Q: What surface of the target does this minibinder cover?

A: A largely helical patch on a catalase from Bacillota, where positively charged side chains lie beside aromatic rings and leucines. The binder, 64 residues long, lays two helices across it.

Q: The target sequence is: MHFWGHLKTVHRHRALVRKYCFRLGLYWQGLTHDLSKYAPVEFFAGVKYFQGDHSPNDAQRKAFGYSASWLHHKGRNRHHFEYWTDYSPTGEGIVGVEMPKKYVAEMFCDRLAASKVYRGDAFNPGDPYRFFLRGKQRRLLLHPATESLLETILIKLRDEGEDAAFDYIRHEVLGK

The starting binder is: MKFTKFERALLFNLFDALEDGIEDAGSDDPEDAKYANKMIKFSIRMIRAVFRNYERRRRDDDDN

Co-folded model of the target and the binder:
């Protein structure tokens, strides 16, 4: 059983996101980030499909064609762009809606924390942007303005480091 | 009356945040120390808010 491995991974990730959010003045978002992961449908799926080095949601998708854990998670967490989708007001189908800036900032913190946990000692500032580039095909419902802002932040992290990226978000994105 | 599932999850997270803040307050890293006090204060404030909301719900339930 992978209970303790999954619990440790969730706690490490949440602790990092909380710290990063506090650097940005996003105190409530940091304190409440990913609380849905303790719901049984998400938590025990994570235990059952624990990988240690990548998302258990991908293992579920391979096994069943979809991840029930992910479906539950994205519908309850505003820092995922998949939450920000709706019917087009003028056309057909589901489209992306621009994310509020505070949730783009939380999404960045989430991605940075995930990269730190996944990469461990091998982490470097370019890793979050590299992961962003690899995931392009999975972001068909990401609003272009949200994508552009996230990309700008990730490039700043790669080129100028964490302090510069956090200062940029705090002052230029959140207006603090 | 019991804490809701959300209240219980939030309380667990708030105590973790409080412990992190206490640990960070003792850190040699100035960045850790810079936000430690705020993390402690917000965590305590939120813990109190959860208990106040629970007591309000319990009192309302007793009145009915």

What kind of evidence do we have about them?

A: All structures and binding changes here are computational predictions, not experimental observations. Each variant makes substitutions in the best binder so far, the incumbent, and is compared with it.

Q: Binder L10, A17 and F42 rest against target L35, R18 and Y27 respectively, while binder D24 grazes target K19. Do L10->F, A17->V, D24->G and F42->Q together weaken or strengthen the grip?

A: They weaken the predicted grip. No reliable pose emerges. Losing the ring beside target Y27 may matter, but no single substitution can be blamed.

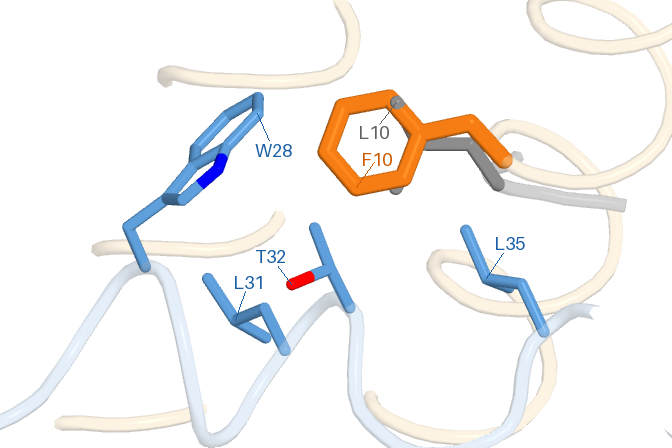
L10->F near target W28, L31, T32 and L35, with the old side chain gray, the new one orange and target residues blue. The close-ups each come from a single predicted structure, whose polar contacts are dashed; some don't hold up in repeat predictions, and the text doesn't count them.

Q: Binder M46 lies against target W28. What is the effect of M46->W with L10->F, A17->M and F42->V?

A: Negative, as modelled. The binder's placement becomes uncertain. All four positions stay hydrophobic, which suggests that shape matters as well as oiliness.

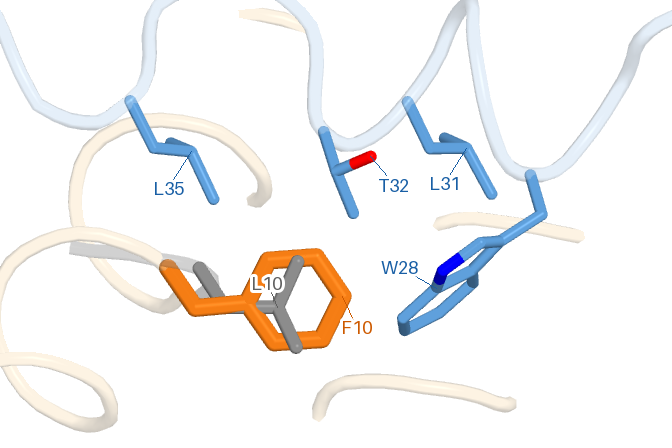
L10->F beside target W28, L31, T32 and L35.

Q: Binder L14, in the first helix, touches target L31. Is L14->W a help, a hindrance or neither?

A: A predicted hindrance. There is no dependable pose to inspect, but tryptophan may be too bulky for the space beside target L31.

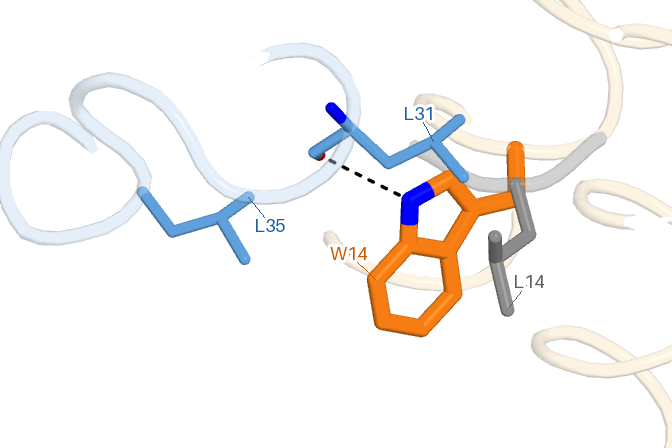
L14->W with target L31 and L35.

Q: Binder D32, in the second helix, forms a salt bridge with target K19. True or false: D32->S binds less tightly than the incumbent.

A: False; computed binding is roughly equal, so the incumbent stays. Serine only brushes target K19, but binder D24 takes up a bridge to that lysine, which may compensate.

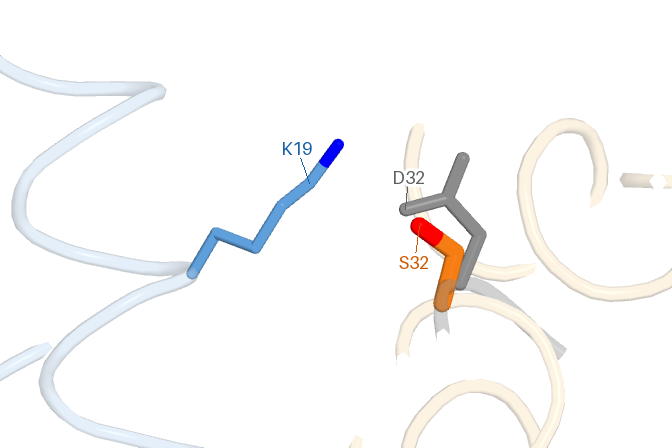
D32->S with target K19.

Q: Characterise the effect of D32->E, which lengthens that same bridging side chain.

A: Neutral: predicted binding is about the same, and it is not kept. Glutamate retains the bridge to target K19, while binder E31 loses its bridge to target R23. These individual charge pairs seem to count for little.

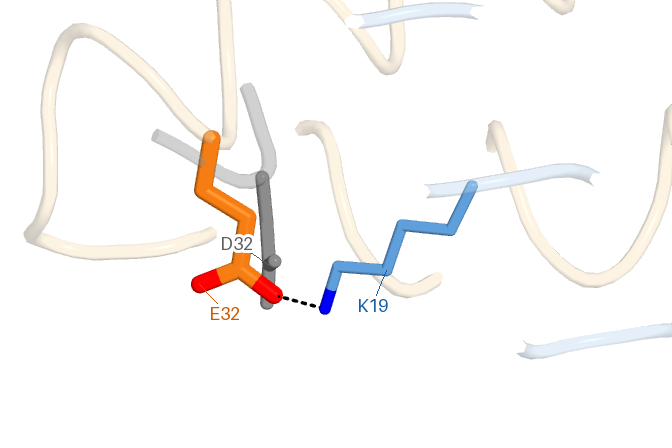
D32->E with target K19.

Q: Binder D20, in the first helix, makes a salt bridge with target R18. Does D20->L loosen or tighten the hold?

A: It is expected to loosen it. The pose is unresolved, but leucine can neither pair with arginine's charge nor accept its hydrogen bonds, a plausible cost.

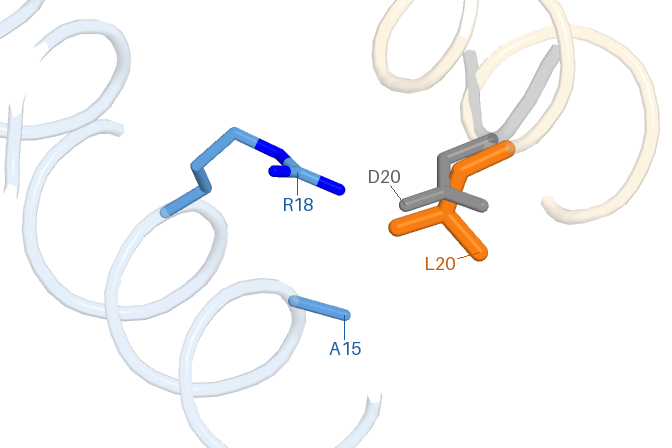
D20->L near target A15 and R18.

Q: Binder D16 skims target H11 and R18, and binder K38 lies against target F22 and Y27. What do L10->E, D16->E, D24->E and K38->Y do to binding?

A: Negative, by prediction. No trustworthy pose results. An acid at binder position 10, formerly against target L35, could be costly to bury, though it is not tested alone.

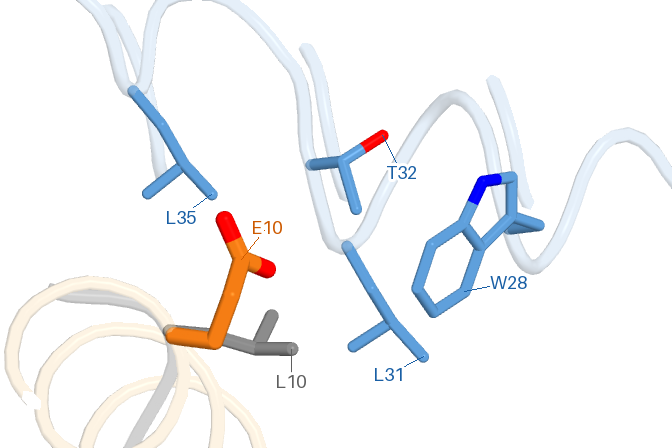
L10->E, laid onto the earlier design's pose, with target W28, L31, T32 and L35.

Q: Binder Y35 leans on target F22 and R23. What is your verdict on Y35->R with A17->V, D24->A and F42->A?

A: A hindrance to modelled binding, with no clear placement. The second helix loses two rings that faced target aromatics and gains a positive charge near target R23; either might hurt.

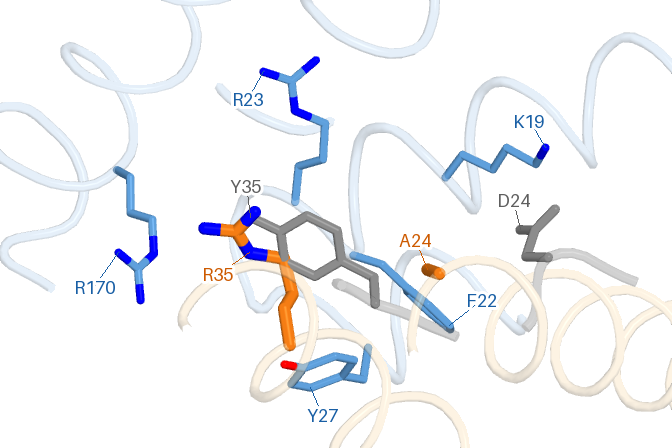
Y35->R and D24->A with target K19, F22, R23, Y27 and R170.

Q: Binder M39, in the second helix, nestles against target R18 and F22. True or false: M39->E binds less tightly than the incumbent.

A: True, it is predicted to bind less tightly. No convincing pose appears. Glutamate could in principle pair with the arginine, but methionine's nonpolar contact is probably worth more.

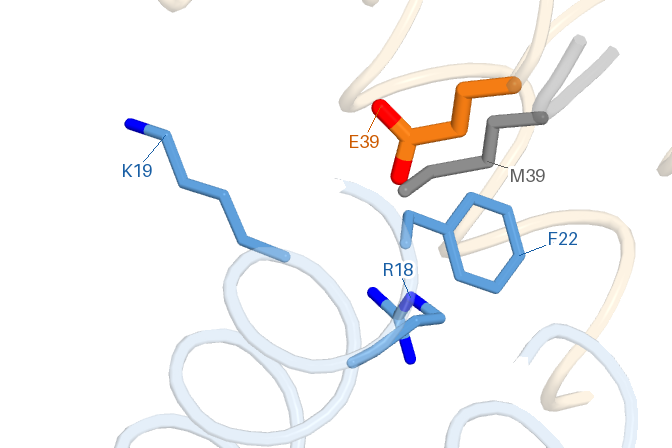
M39->E among target R18, K19 and F22.

Q: Binder N13, in the first helix, hydrogen-bonds to target R14, R18 and the backbone of L31, and touches target L35. Characterise the effect of N13->R.

A: Favourable: computed binding improves, and this becomes the incumbent. Arginine lies along target R14 and L35 and hydrogen-bonds to the backbone of target L31 and H33. Its reach and its ability to donate to backbone carbonyls probably outweigh the like charge of target R14 nearby.

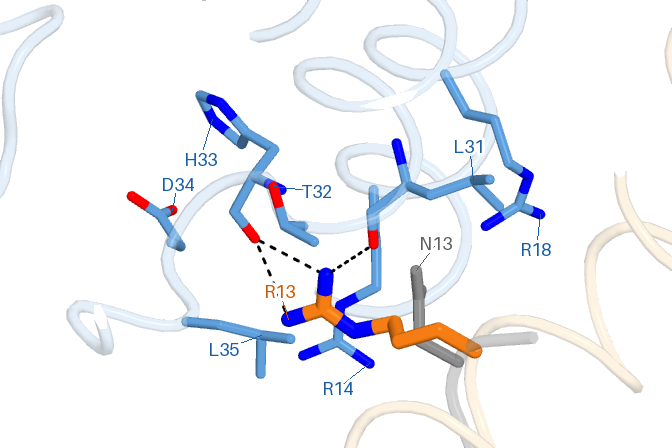
N13->R with target R14, R18, L31, H33 and L35.

Q: Binder A9 touches target L35, and binder L10 now meets target W28. Do A9->G, L10->P, R13->Y and D16->R weaken or strengthen the grip?

A: They greatly weaken it in the prediction, leaving no credible pose. Proline and glycine may destabilise the first helix, and tyrosine is unlikely to reproduce arginine's backbone bonds.

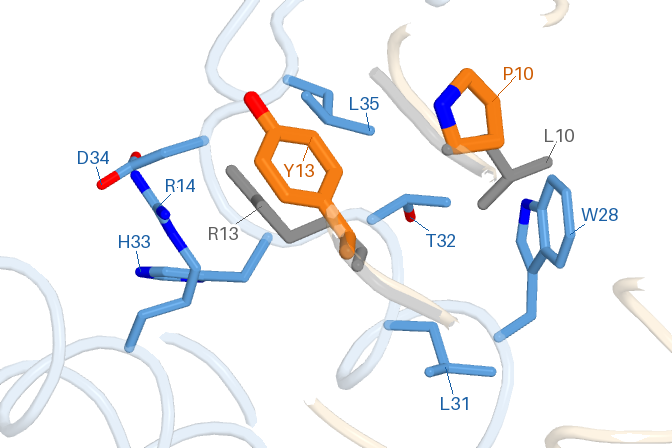
R13->Y and L10->P, laid onto the earlier design's pose, near target R14, W28, L31, H33 and L35.

Q: Binder L14 and A17 sit against target L31 and R18 respectively; binder F12 and K34 have no lasting target contact. What is the effect of F12->D, L14->A, A17->G and K34->Y?

A: Positive, by a large predicted margin, and all four enter the incumbent. Binder D12, A14 and Y34 make no steady contact, and G17 only grazes target R18 and L31. Elsewhere, binder L10 reaches target F43, binder M46 reaches target L31, and binder Y35 hydrogen-bonds to the backbone of target R23. Some contacts go, including binder D32's bridge to target K19. Smaller side chains may let the helices settle differently, but the credit belongs to the set.

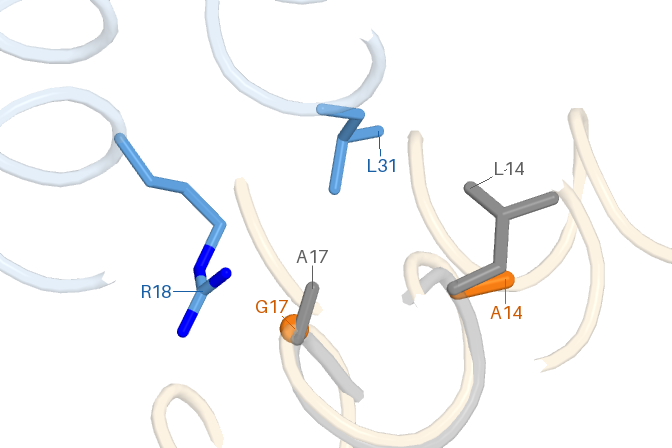
A17->G and L14->A with target R18 and L31, the old binder laid onto the new pose.

Q: Binder F6 now sits among target L35, Y38, A39, P40 and F43. Binder A9 touches target L35, binder A49 touches target F50, and binder R56 skims target E42. Are F6->I, A9->P, A49->R and R56->E a help, a hindrance or neither?

A: A hindrance, as computed. Binder I6 and P9 touch only target L35, while R49 and E56 find no steady partner. Lost hydrophobic packing at positions 6 and 49 is a likely contributor.

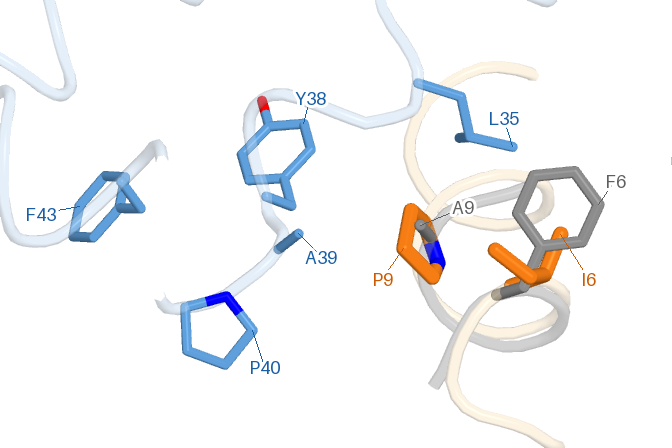
F6->I and A9->P with target L35, Y38, A39, P40 and F43.

Q: Binder R13 bonds to the target backbone, close to positively charged target R14. True or false: R13->E binds less tightly than the incumbent.

A: True, far less tightly in the model. Glutamate does form salt bridges with target R14 and R18, but it cannot donate the hydrogen bonds to the backbone of target L31 and H33. Those bonds and arginine's packing apparently matter more than matching charges.

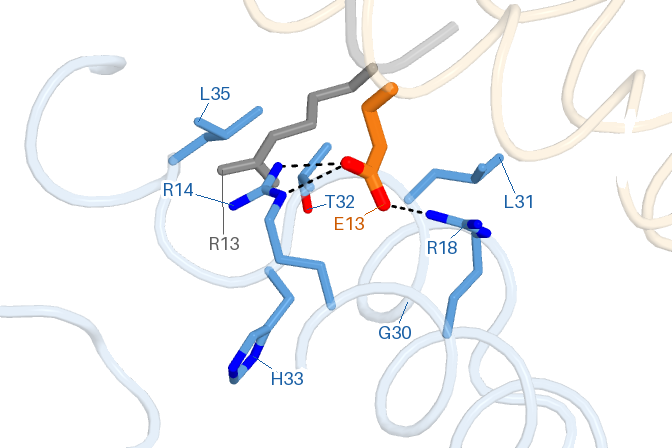
R13->E with target R14, R18, L31, H33 and L35.

Q: Binder D32 now bridges to target R23, binder K38 rests on target F22 and Y27, and binder R52 brushes target Y49. Characterise R13->E combined with D32->K, K38->A and R52->H.

A: Unfavourable: predicted binding suffers greatly, and the pose is unsettled. R13->E is already very costly alone, so the others' share is unknown.

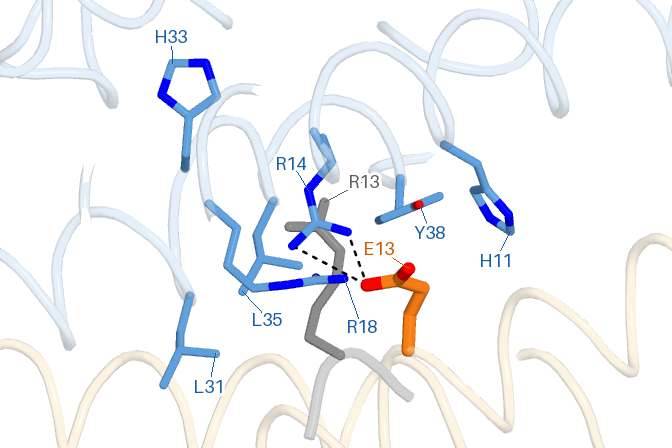
R13->E near target H11, R14, R18, L31, H33, L35 and Y38.

Q: Binder G17 grazes target R18 and L31, binder D20 bridges to target R18, binder A49 meets target F50, and binder R58 has no steady partner. Do G17->A, D20->T, A49->L and R58->K weaken or strengthen the grip?

A: Neither; the modelled grip is essentially unchanged, and the incumbent stays. Target R18 gains packing from binder A17, a hydrogen bond from binder T20 and a bridge from binder D16, perhaps replacing the lost one. Binder L49 and K58 make no lasting contact.

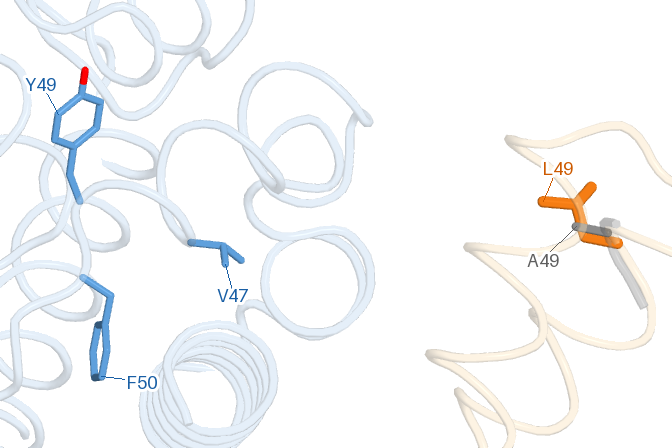
A49->L near target V47, Y49 and F50.

Q: Binder F42 lies against target F22 and Y27, and binder N53 against target F43. What is the effect of F42->V and N53->L with A9->G and D20->Q?

A: Negative, the model predicts. Binder V42 touches target Y27 and L31 but not F22, and binder L53 moves to target F50. Binder Q20 touches target R18 without a bridge, and binder G9 scarcely reaches target L35. Several losses may add up.

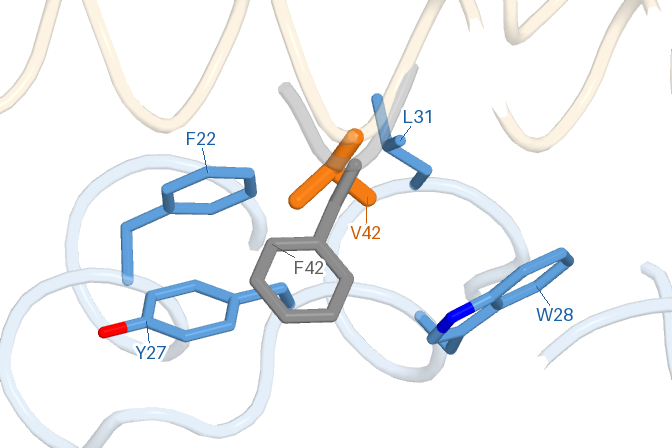
F42->V with target F22, Y27, W28 and L31.

Q: Binder E7, in the first helix, has no stable contact with the target. What is your verdict on E7->Q?

A: Neither help nor hindrance to predicted binding, and it is not kept. Glutamine finds no partner either, which probably explains the indifference.

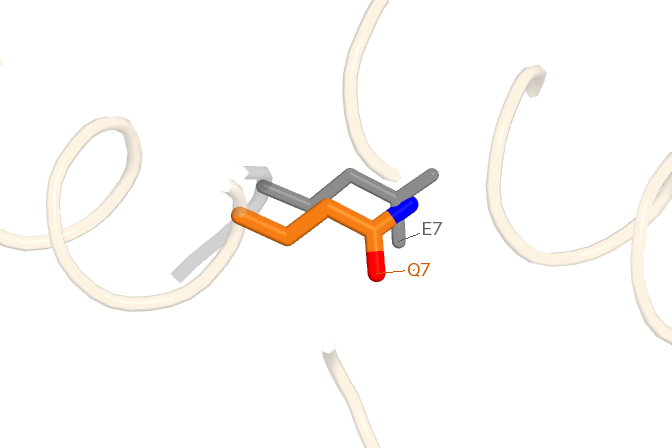
E7->Q, with no target residue close enough to draw.

Q: Binder K38, in the second helix, lies across target F22 and Y27. True or false: K38->H binds less tightly than the incumbent.

A: True, and the computed loss is large. Histidine touches the same rings, so the contacts do not explain it. Perhaps those rings favour lysine's flexible chain and positive charge over a shorter, mostly neutral histidine.

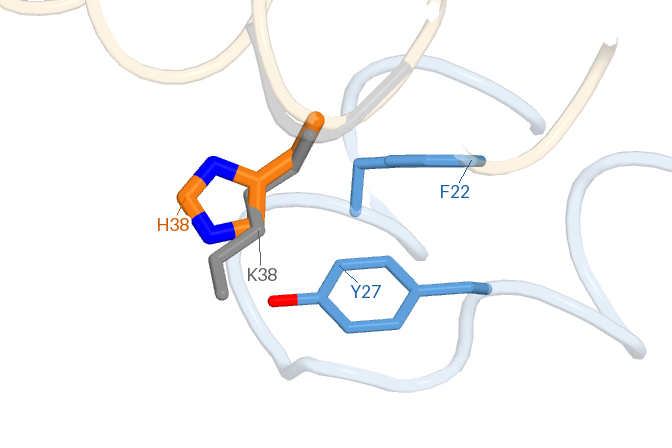
K38->H with target F22 and Y27.

Q: Which design comes out best overall?

A: The one carrying N13->R plus F12->D, L14->A, A17->G and K34->Y. It is predicted to bind far better than the start, with a confidently modelled interface.

Its sequence is: MKFTKFERALLDRAFDGLEDGIEDAGSDDPEDAYYANKMIKFSIRMIRAVFRNYERRRRDDDDN

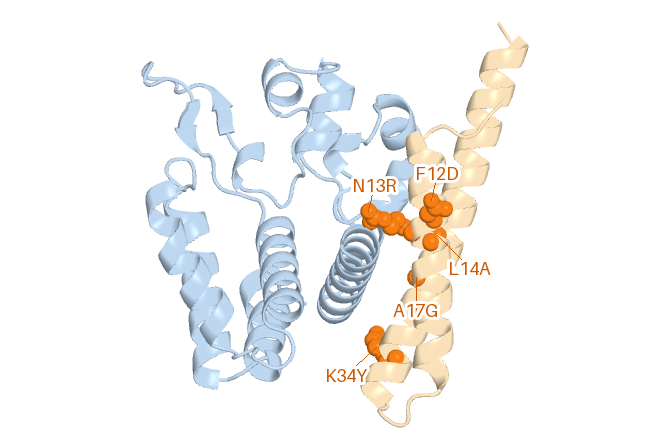
The whole final complex, target pale blue and binder pale orange, with side chains that differ from the start as orange spheres.

Q: What does this target want from a binder?

A: On the binder's first helix, the predictions favour arginine at 13, reaching the backbone of target L31 and H33, and an acid or hydrogen-bonding partner for target R18 at 20. On the second, they favour lysine at 38 against target F22 and Y27, and methionine at 39 against target R18 and F22.

Less certainly, because the evidence comes from combined substitutions, they favour a small residue at binder position 14, glycine or alanine at 17, and aromatics at 6, 35 and 42. Binder F6 covers target L35 through F43, while binder Y35 and F42 gather around target F22. Binder positions 7 and 32 tolerate the single substitutions tried.

The predictions argue against great bulk at binder position 14, leucine at 20, histidine at 38 and, tentatively, proline in the first helix. They also discourage glutamate at 13 or 39: despite the target's nearby arginines, backbone hydrogen bonds and close packing appear to count for more there than opposite charge.